# Interface edits in a minibinder against ribonuclease VapC

The target is ribonuclease VapC from Candidatus Gottesmanbacteria.

Target sequence: MIVLLDTNILIDFFHDNPRAVALMKSLEGKQLRVSALTIMEIIHGAHKTKTPERYISEFKNFLADFSVDVWPIDEVVATRCGELLAVMEGHGIRLGVVDALLAATALYHKCSIVSGDRAFRKVPGLDVYPSA

Starting binder sequence: DDLFDELEELLDEIDSDLFKRMLKRILERVREAVRNKSPRKEVEFVMRRFLRRVNAYAKESLDSGGDSSGRANARKLLRLARRLAGDYRVDFDL

This is the structural model for those sequences.
């Protein structure tokens, strides 16, 4: 079973958040993915710290230790995202562009998104881990 | 050296392959920093990182209500990791 990790799970894990630690342990045996958007978010966040190189190293070690592959944002995902935004706006639901791209990625690959953000539970057809 | 071996044996007993790989890799970095006589700041950095990750894993294992042997393993892991840091005079408590 493949799951897509939301960036906030990684950030919380890097800070030893007990919920994120428990969540990662519960993913034992699953195939883990992140979006290229997560790379952008991690690099951006790292350069707000006094030691960007150490933060980026933590991220790279996470990918290696947990065997996490990176999924691109390509034309197919972008098309899916545009369609998703239109549907959700028609229902009066707002989702930020980054979250919409993550949701579109998970929908295209037919996998669950791992997130604590309740906004993802409003996305039609999107499986959110853990289950509500 | 004996603590490193004891810690590695204990890590081999944990039930998570994900956390086992991570913790063993960090422990090996600590061992290398000590063996290579790396600068004091580097030894402190990798040691604190090991302690933080061990503490996070041990707290989750104790909180999850696993069997008594898993909880005993988690407590021993934390105790040995703190003893290792102490042997190298690394400040590690928060």
């Amino acid at each position: 079973m493949i799951v897509l990790l939301d960036t906030n799970i990684l950030i919380d894990f890097f800070h030893d958040n007990p919920r994120a630690v428990a969540l990662m342990k519960s993913l034992e045996g699953k195939q883990l993915r992140v979006s290229a958007l997560t790379i952008m978010e991690i690099i951006h966040g790292a350069h707000k710290t006094k030691t960007p190189e150490r933060y980026i190293s933590e991220f790279k070690n996470f990918l290696a230790d947990f065997s996490v592959d990176v999924w691109p944002i390509d034309e197919v995902v972008a098309t899916r995202c545009g369609e998703l935004l239109a549907v959700m706006e028609g229902h009066g639901i707002r989702l930020g562009v980054v979250d919409a791209l993550l949701a579109a990625t998970a929908l295209y690959h037919k996998c669950s998104i791992v997130s604590g953000d309740r906004a993802f539970r409003k996305v039609p057809g999107l499986d959110v881990y853990p289950s509500a | 050296d004996d603590l490193f071996d004891e810690l590695e044996e204990l890590l081999d007993e944990i039930d998570s392959d994900l956390f086992k790989r991570m913790l063993k890799r960090i422990l090996e970095r600590v061992r290398e920093a000590v063996r290579n006589k790396s600068p004091r700041k580097e030894v402190e950095f990798v040691m604190r990182r090991f302690l933080r990750r061990v503490n996070a894993y041990a707290k989750e294992s104790l909180d999850s209500g696993g069997d008594s042997s898993g909880r005993a393993n988690a407590r021993k892991l934390l105790r040995l990791a703190r003893r290792l840091a102490g042997d190298y005079r690394v400040d590690f408590d928060l």

All structures and changes in binding described here are computed predictions, not laboratory measurements.

## Binder arginines and the target's acidic side chains

The R25Y and R49E variant is predicted to bind far worse than the starting design and is dropped. In the starting design, binder R25 lies against target N61 and forms a salt bridge with target D65, while binder R49 pairs with target E58. The variant cannot be placed reliably on the target. Lost charge pairing is a possible cause, but the effects of the two edits cannot be separated.

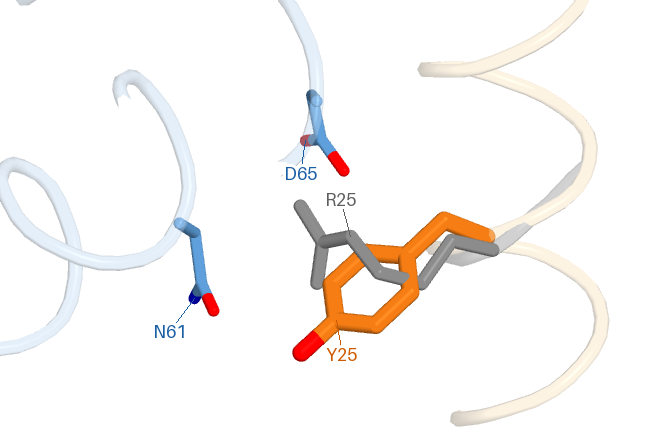
R25Y near target N61 and D65, with the variant laid onto the earlier design's pose, the old side chain in gray, the new one in orange and target residues in blue. These views use one predicted model apiece and draw its polar contacts as dashes; only those that persist from model to model count as bonds in the text.

Following R21K and R53H, predicted affinity decreases sharply, and the starting sequence remains the working design. Binder R21 hydrogen-bonds to the backbone of target D65. Binder R53 bonds to the backbone of target F13 and forms salt bridges with target D16 and E58. No dependable bound structure emerges. Histidine is shorter than arginine and mostly uncharged, so it probably cannot bridge these groups, although R21K may also contribute.

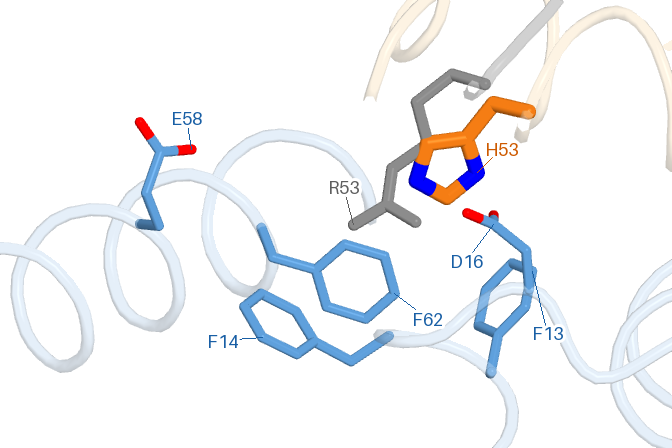
R53H with target F13, F14, D16, E58 and F62.

R53Q with G86R makes predicted binding weaker. Glutamine can donate hydrogen bonds but lacks the charge that binder R53 offers to target D16 and E58. Binder G86, in helix 4, has no stable contact to lose. The binding mode becomes uncertain, and position 53 is the likelier cause, though an indirect effect of G86R is possible.

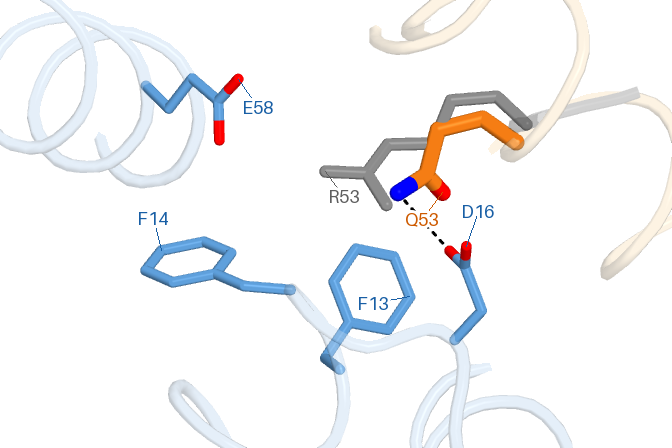
R53Q with target F13, F14, D16 and E58.

## Contacts around target D16, K25 and E28

For S16A with Y57G, the predicted outcome is a large loss of affinity. Binder S16, in the loop before helix 2, hydrogen-bonds to target E28, and binder Y57 rests against target K25. Alanine removes the serine hydroxyl, while glycine removes the tyrosine ring and tends to loosen a helix. Either change could explain why the design has no well-defined position on the target.

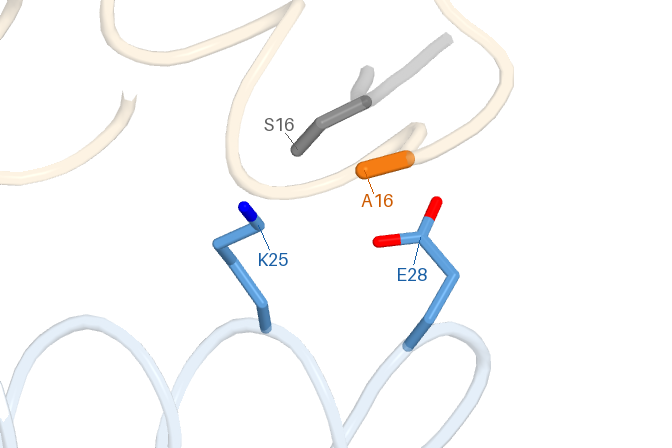
S16A with target K25 and E28.

S16A combined with A56I greatly reduces predicted binding, again leaving the complex unresolved. Besides losing the hydroxyl at binder position 16, this design puts a branched, nonpolar side chain where binder A56 sits against target D16. Isoleucine may crowd that carboxylate, but S16A is shared with the previous design and could account for both results.

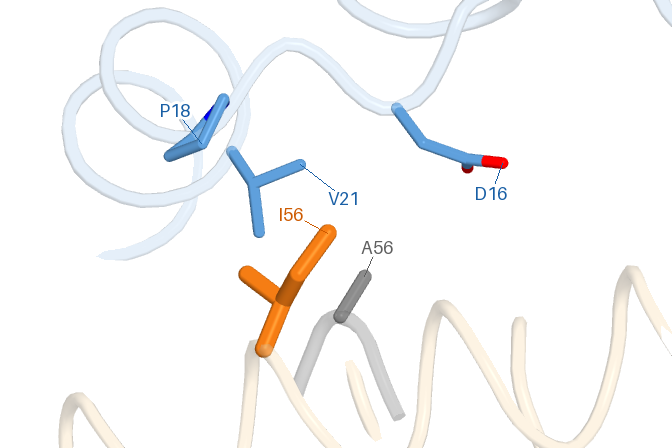
A56I with target D16, P18 and V21.

A56V and E60H together appear strongly unfavorable to predicted binding. Valine adds bulk beside target D16. Binder E60 lies against target V21, A22 and K25, with a salt bridge to the lysine that histidine cannot make. The model offers no reliable arrangement of the two chains, so it does not show which edit is responsible.

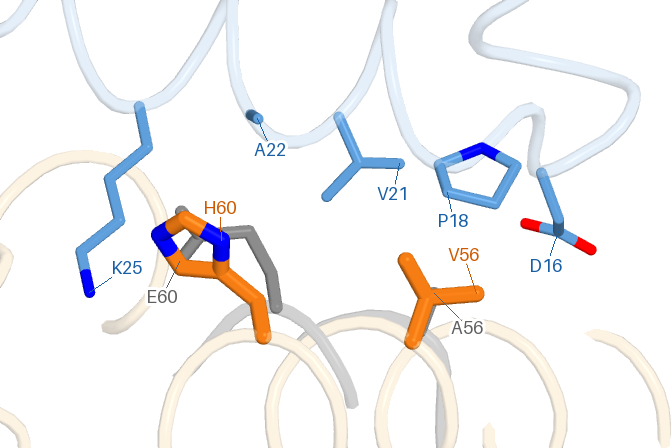
E60H and A56V with target D16, P18, V21, A22 and K25.

The R49N, A56Q and Y57E variant is also dropped, with far worse predicted binding and no settled binding mode. All three edits fall in binder helix 3. They remove the charge paired with target E58, enlarge the residue next to target D16, and replace the ring against target K25. A glutamate could in principle pair with that lysine, but it does not rescue this combination.

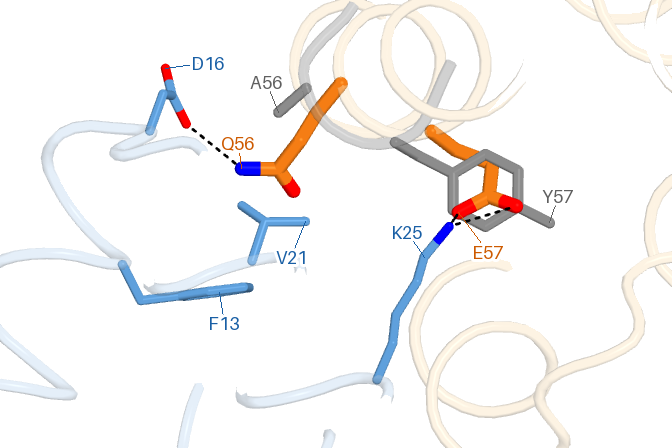
A56Q and Y57E with target F13, D16, V21 and K25.

After L18V and E60R, predicted affinity falls steeply relative to the working design. Binder L18 touches target E28 and F66, and its backbone hydrogen-bonds to E28. The shorter valine may not reach as far toward F66, while arginine at binder position 60 would face the like charge of target K25. Both explanations are inferences, since the variant's placement is uncertain.

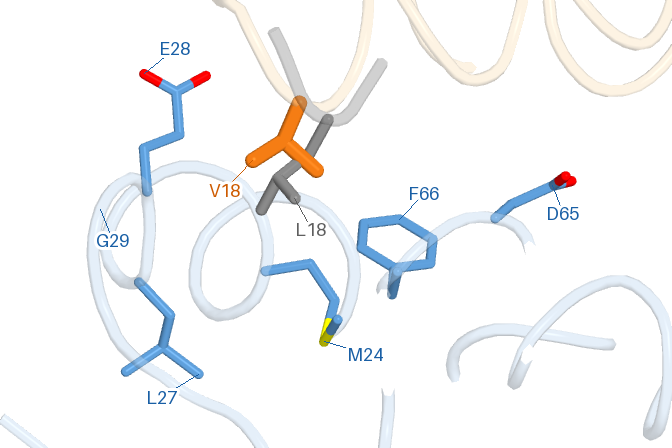
L18V with target M24, L27, E28, G29, D65 and F66.

S16R with R25S makes predicted binding much weaker, and no credible complex is obtained. Binder S16 normally bonds to target E28, and binder R25 to target D65. Arginine at position 16 might suit the nearby acid, but serine at position 25 has neither the length nor the charge for a salt bridge. The two designs that replace R25 have both lost ground, each with a second edit present.

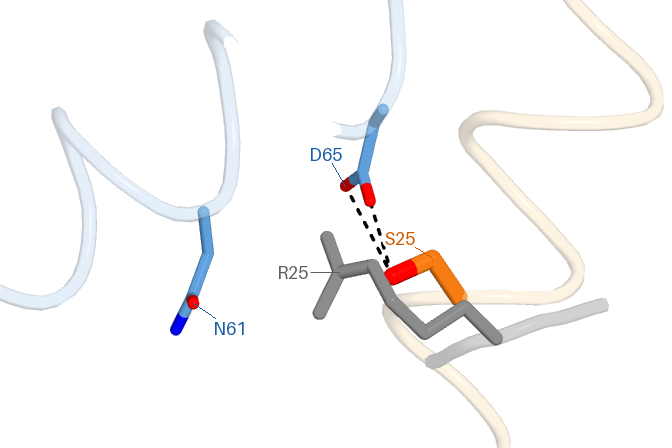
R25S with target N61 and D65.

R21A with E60P gives a predicted loss of affinity. Alanine cannot make the hydrogen bond from binder R21 to the backbone of target D65. Proline gives up the pairing of binder E60 with target K25 and may also distort helix 3. The bound structure is too uncertain to distinguish these effects, and the working design is still the starting sequence.

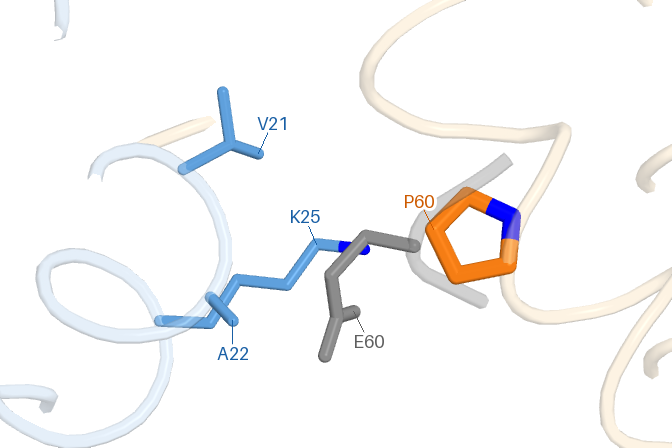
R21A's companion edit, E60P, with target V21, A22 and K25.

## Helix 3 opposite target R54 and E58

K41D with R49E boosts predicted binding, and this variant becomes the working design. Binder K41 has no stable target contact, whereas D41 forms a salt bridge with target R54. Binder E49 loses the arginine's pairing with target E58 and places a like charge near it, but binder R52 now pairs with E58 instead.

The gain plausibly comes from the new contact with R54, with R52 compensating for the change at position 49, although neither edit is tested alone. The result also shows that R49E, present in the first design, is tolerable in at least one setting.

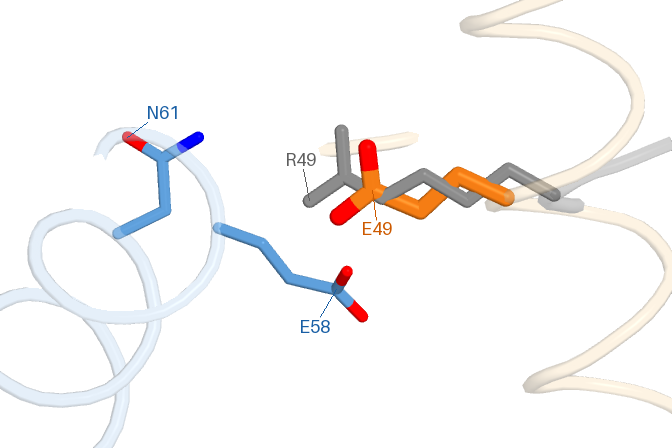
R49E with target E58 and N61.

F45N, R52H and E60R, placed in the new working design, appear highly unfavorable to predicted binding. Binder F45 lies against target R54. Binder R52 pairs with target D16 and E58 and bonds to the backbone of target F14. The edits remove the ring and that positive charge, and again set an arginine opposite target K25. The variant finds no reliable binding position, and any of these changes could be involved.

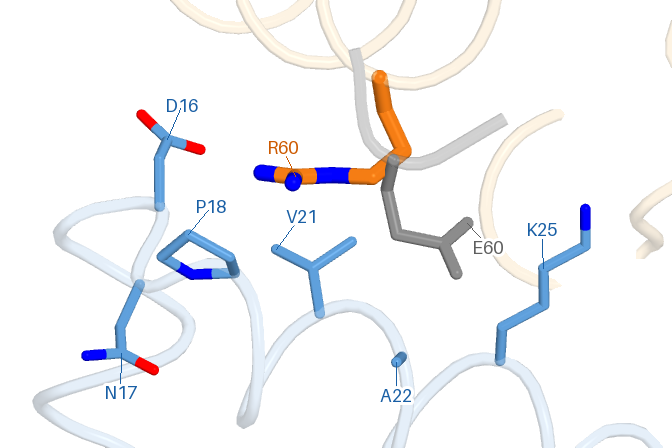
E60R with target D16, N17, P18, V21, A22 and K25.

The F45V and R53F variant is predicted to bind far worse and is dropped. Binder V45 only grazes target R54. Binder F53 still lies against target F13, but the arginine's backbone hydrogen bond, its contact with target F14 and its salt bridges with target D16 and E58 are gone. Binder A56 also loses contact with D16. An aromatic ring thus seems a poor substitute for arginine between these acids, though F45V may share in the loss.

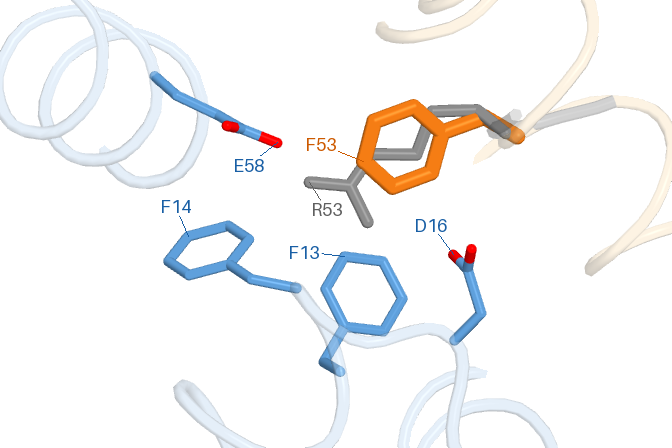
R53F with target F13, F14, D16 and E58.

## Helices 2 and 3 around target F13 and F66

Following L18M and E60H, predicted affinity increases greatly, and both edits join the working design. Binder M18 touches target E28 and F66 as leucine does, without the backbone hydrogen bond to E28. Binder H60 stays against target V21, A22 and K25 but forms no salt bridge, and binder S61 loses its hydrogen bond to K25.

These contacts do not explain the gain. The flexible methionine may fit better beside F66, but neither edit can be credited separately. The salt bridge at position 60 is evidently dispensable here, which makes A56V the more likely liability in the earlier design containing E60H.

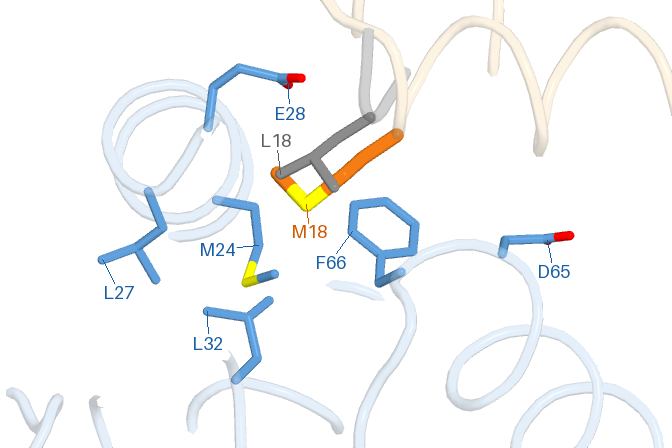
L18M with target M24, L27, E28, L32, D65 and F66.

F19W, R52W and A56G together make predicted binding much weaker, leaving no trustworthy model of the complex. Binder F19 sits among target F13, V21, M24, K25 and F66, a largely nonpolar site that may lack room for tryptophan. R52W removes the charge paired with target D16 and E58, and A56G removes the methyl group against D16. The individual contributions are unknown.

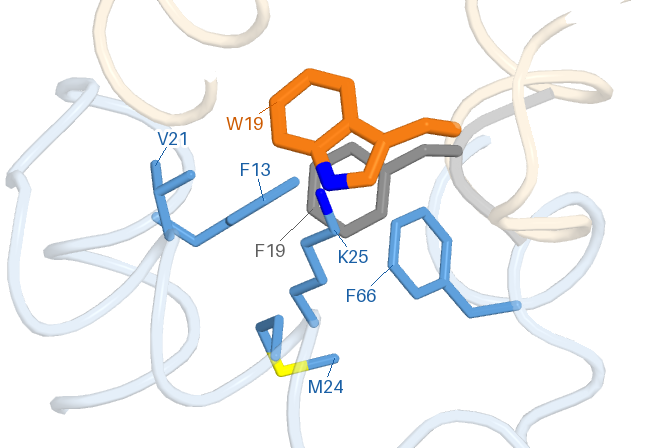
F19W with target F13, V21, M24, K25 and F66.

For M22H with L80A, the predicted outcome is essentially no change in affinity, and the edits are not carried forward. Binder H22 keeps the methionine's contacts with target F13, D65 and F66 and adds a hydrogen bond to D65. Binder position 80, in helix 4, makes no stable target contact with either side chain.

Elsewhere, binder M18 regains the backbone bond to target E28, binder R25 bonds to the backbone of target A64, and binder D41 renews its pairing with target R54. However, R25 leaves target N61, and binder R53 loses its bond to the backbone of target F13. These gains and losses may cancel.

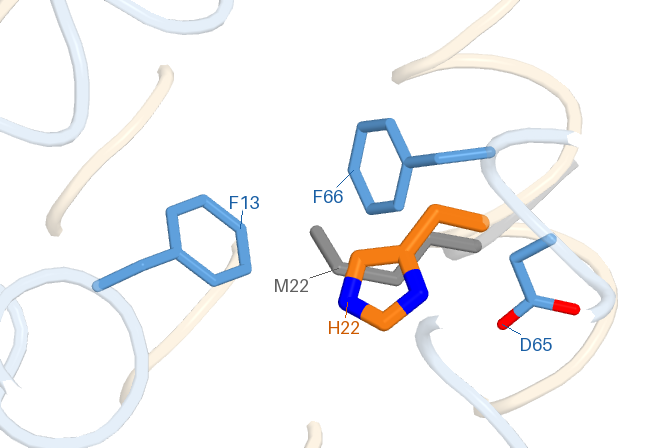
M22H with target F13, D65 and F66.

M18R with R53V reduces predicted binding. Binder R18 stays against target F66, reaches target L32 in place of E28, and hydrogen-bonds to the backbone of target L27, K30 and F66. Binder V53, by contrast, keeps none of the arginine's contacts with target F13, D16 and E58, and binder F19 loses touch with target M24. The new bonds at position 18 apparently do not make up for these losses.

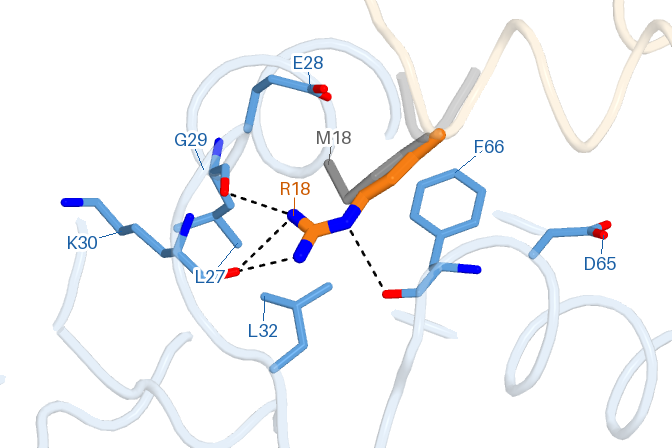
M18R with target L27, E28, G29, K30, L32, D65 and F66.

R53Y and A56S appear strongly unfavorable to predicted binding. Binder Y53 rests on target F13 and hydrogen-bonds to target E58, but it offers no charge to E58 or D16 and loses the bond to the F13 backbone. Binder S56 makes only marginal contact with target D16 and V21, whereas alanine sits firmly against D16. A neutral hydrogen bond seems insufficient at position 53, although A56S may add to the decline.

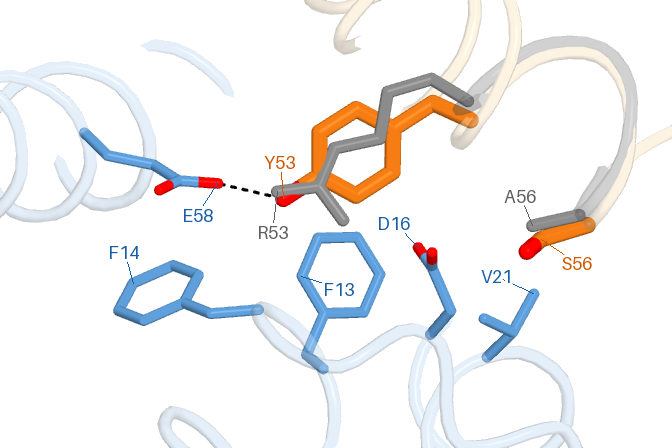
R53Y and A56S with target F13, F14, D16, V21 and E58.

The M22H, I26M and E49K variant is predicted to bind better and is kept. Binder H22 again adds a hydrogen bond to target D65 while staying against target F13 and F66. Binder position 26 has no stable target contact before or after the edit. Binder K49 replaces the like-charge approach to target E58 with a salt bridge and bonds to the backbone of target F14, taking over both roles from binder R52.

Binder R29 now pairs with target D65 and takes the place of R25 against target N61, and binder M18 recovers its backbone bond to target E28. Because M22H brings no net gain alongside L80A, the charge reversal at position 49 is a plausible source of the improvement. An indirect effect of I26M remains possible.

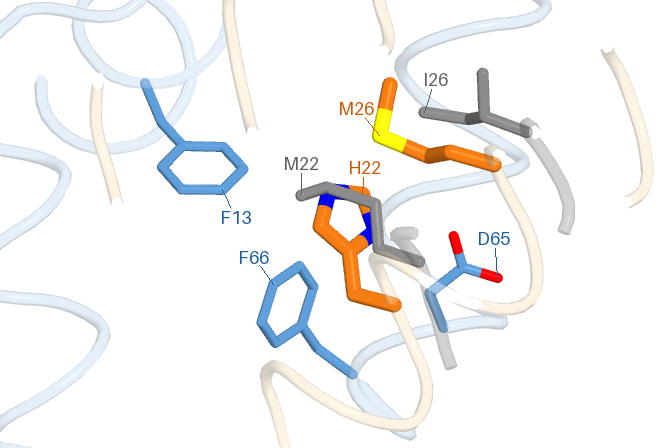
M22H and I26M with target F13, D65 and F66.

## The resulting interface

This last variant is the best design overall. It has a confidently modelled interface and is predicted to bind far better than the starting design, from which it differs by L18M, M22H, I26M, K41D, R49K and E60H.

Final binder sequence: DDLFDELEELLDEIDSDMFKRHLKRMLERVREAVRNKSPRDEVEFVMRKFLRRVNAYAKHSLDSGGDSSGRANARKLLRLARRLAGDYRVDFDL

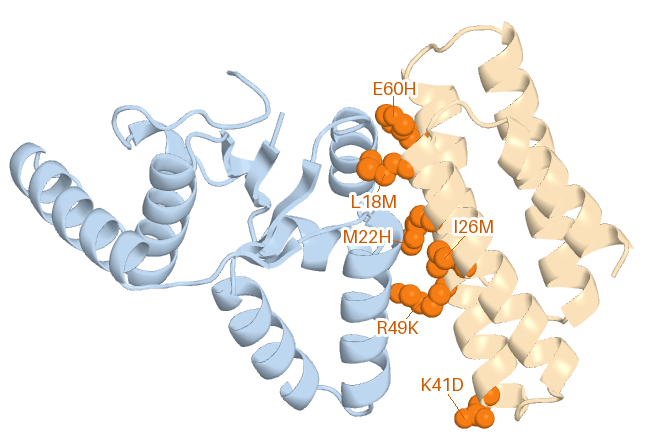
The final complex, with the target in pale blue, the binder in pale orange and side chains that differ from the start as orange spheres.

The predictions favor a binder that covers the target's exposed nonpolar residues and matches the charges around them. Binder M18 and F19 form the nonpolar center, together covering target F13, V21, M24, L27 and F66. Histidine suits binder position 22, where it can lie against target F13 and F66 while bonding to D65.

Long, positive side chains are favored opposite the target's acids. The clearest case is binder R53, which links target D16, E58 and the F13 backbone. Every design with histidine, glutamine, phenylalanine, valine or tyrosine there is predicted to bind worse. Binder K49 also pairs with E58, while binder R21, R25 and R29 gather around target D65.

Target R54 is met by the acidic binder residues D41 and E42 and by the ring of F45. Target K25 pairs with binder D15 and lies against binder Y57 and H60. The hydroxyl-bearing binder S16 bonds to target E28.

The predictions argue against replacing binder R53, removing the charge at position 25, shrinking the rings at 45 and 57, or putting arginine at 60 opposite target K25. They also favor keeping S16 and A56, although A56 has no steady target contact in the final model. Since every design changes several residues at once, these preferences are inferences, strongest where different substitutions at one position agree.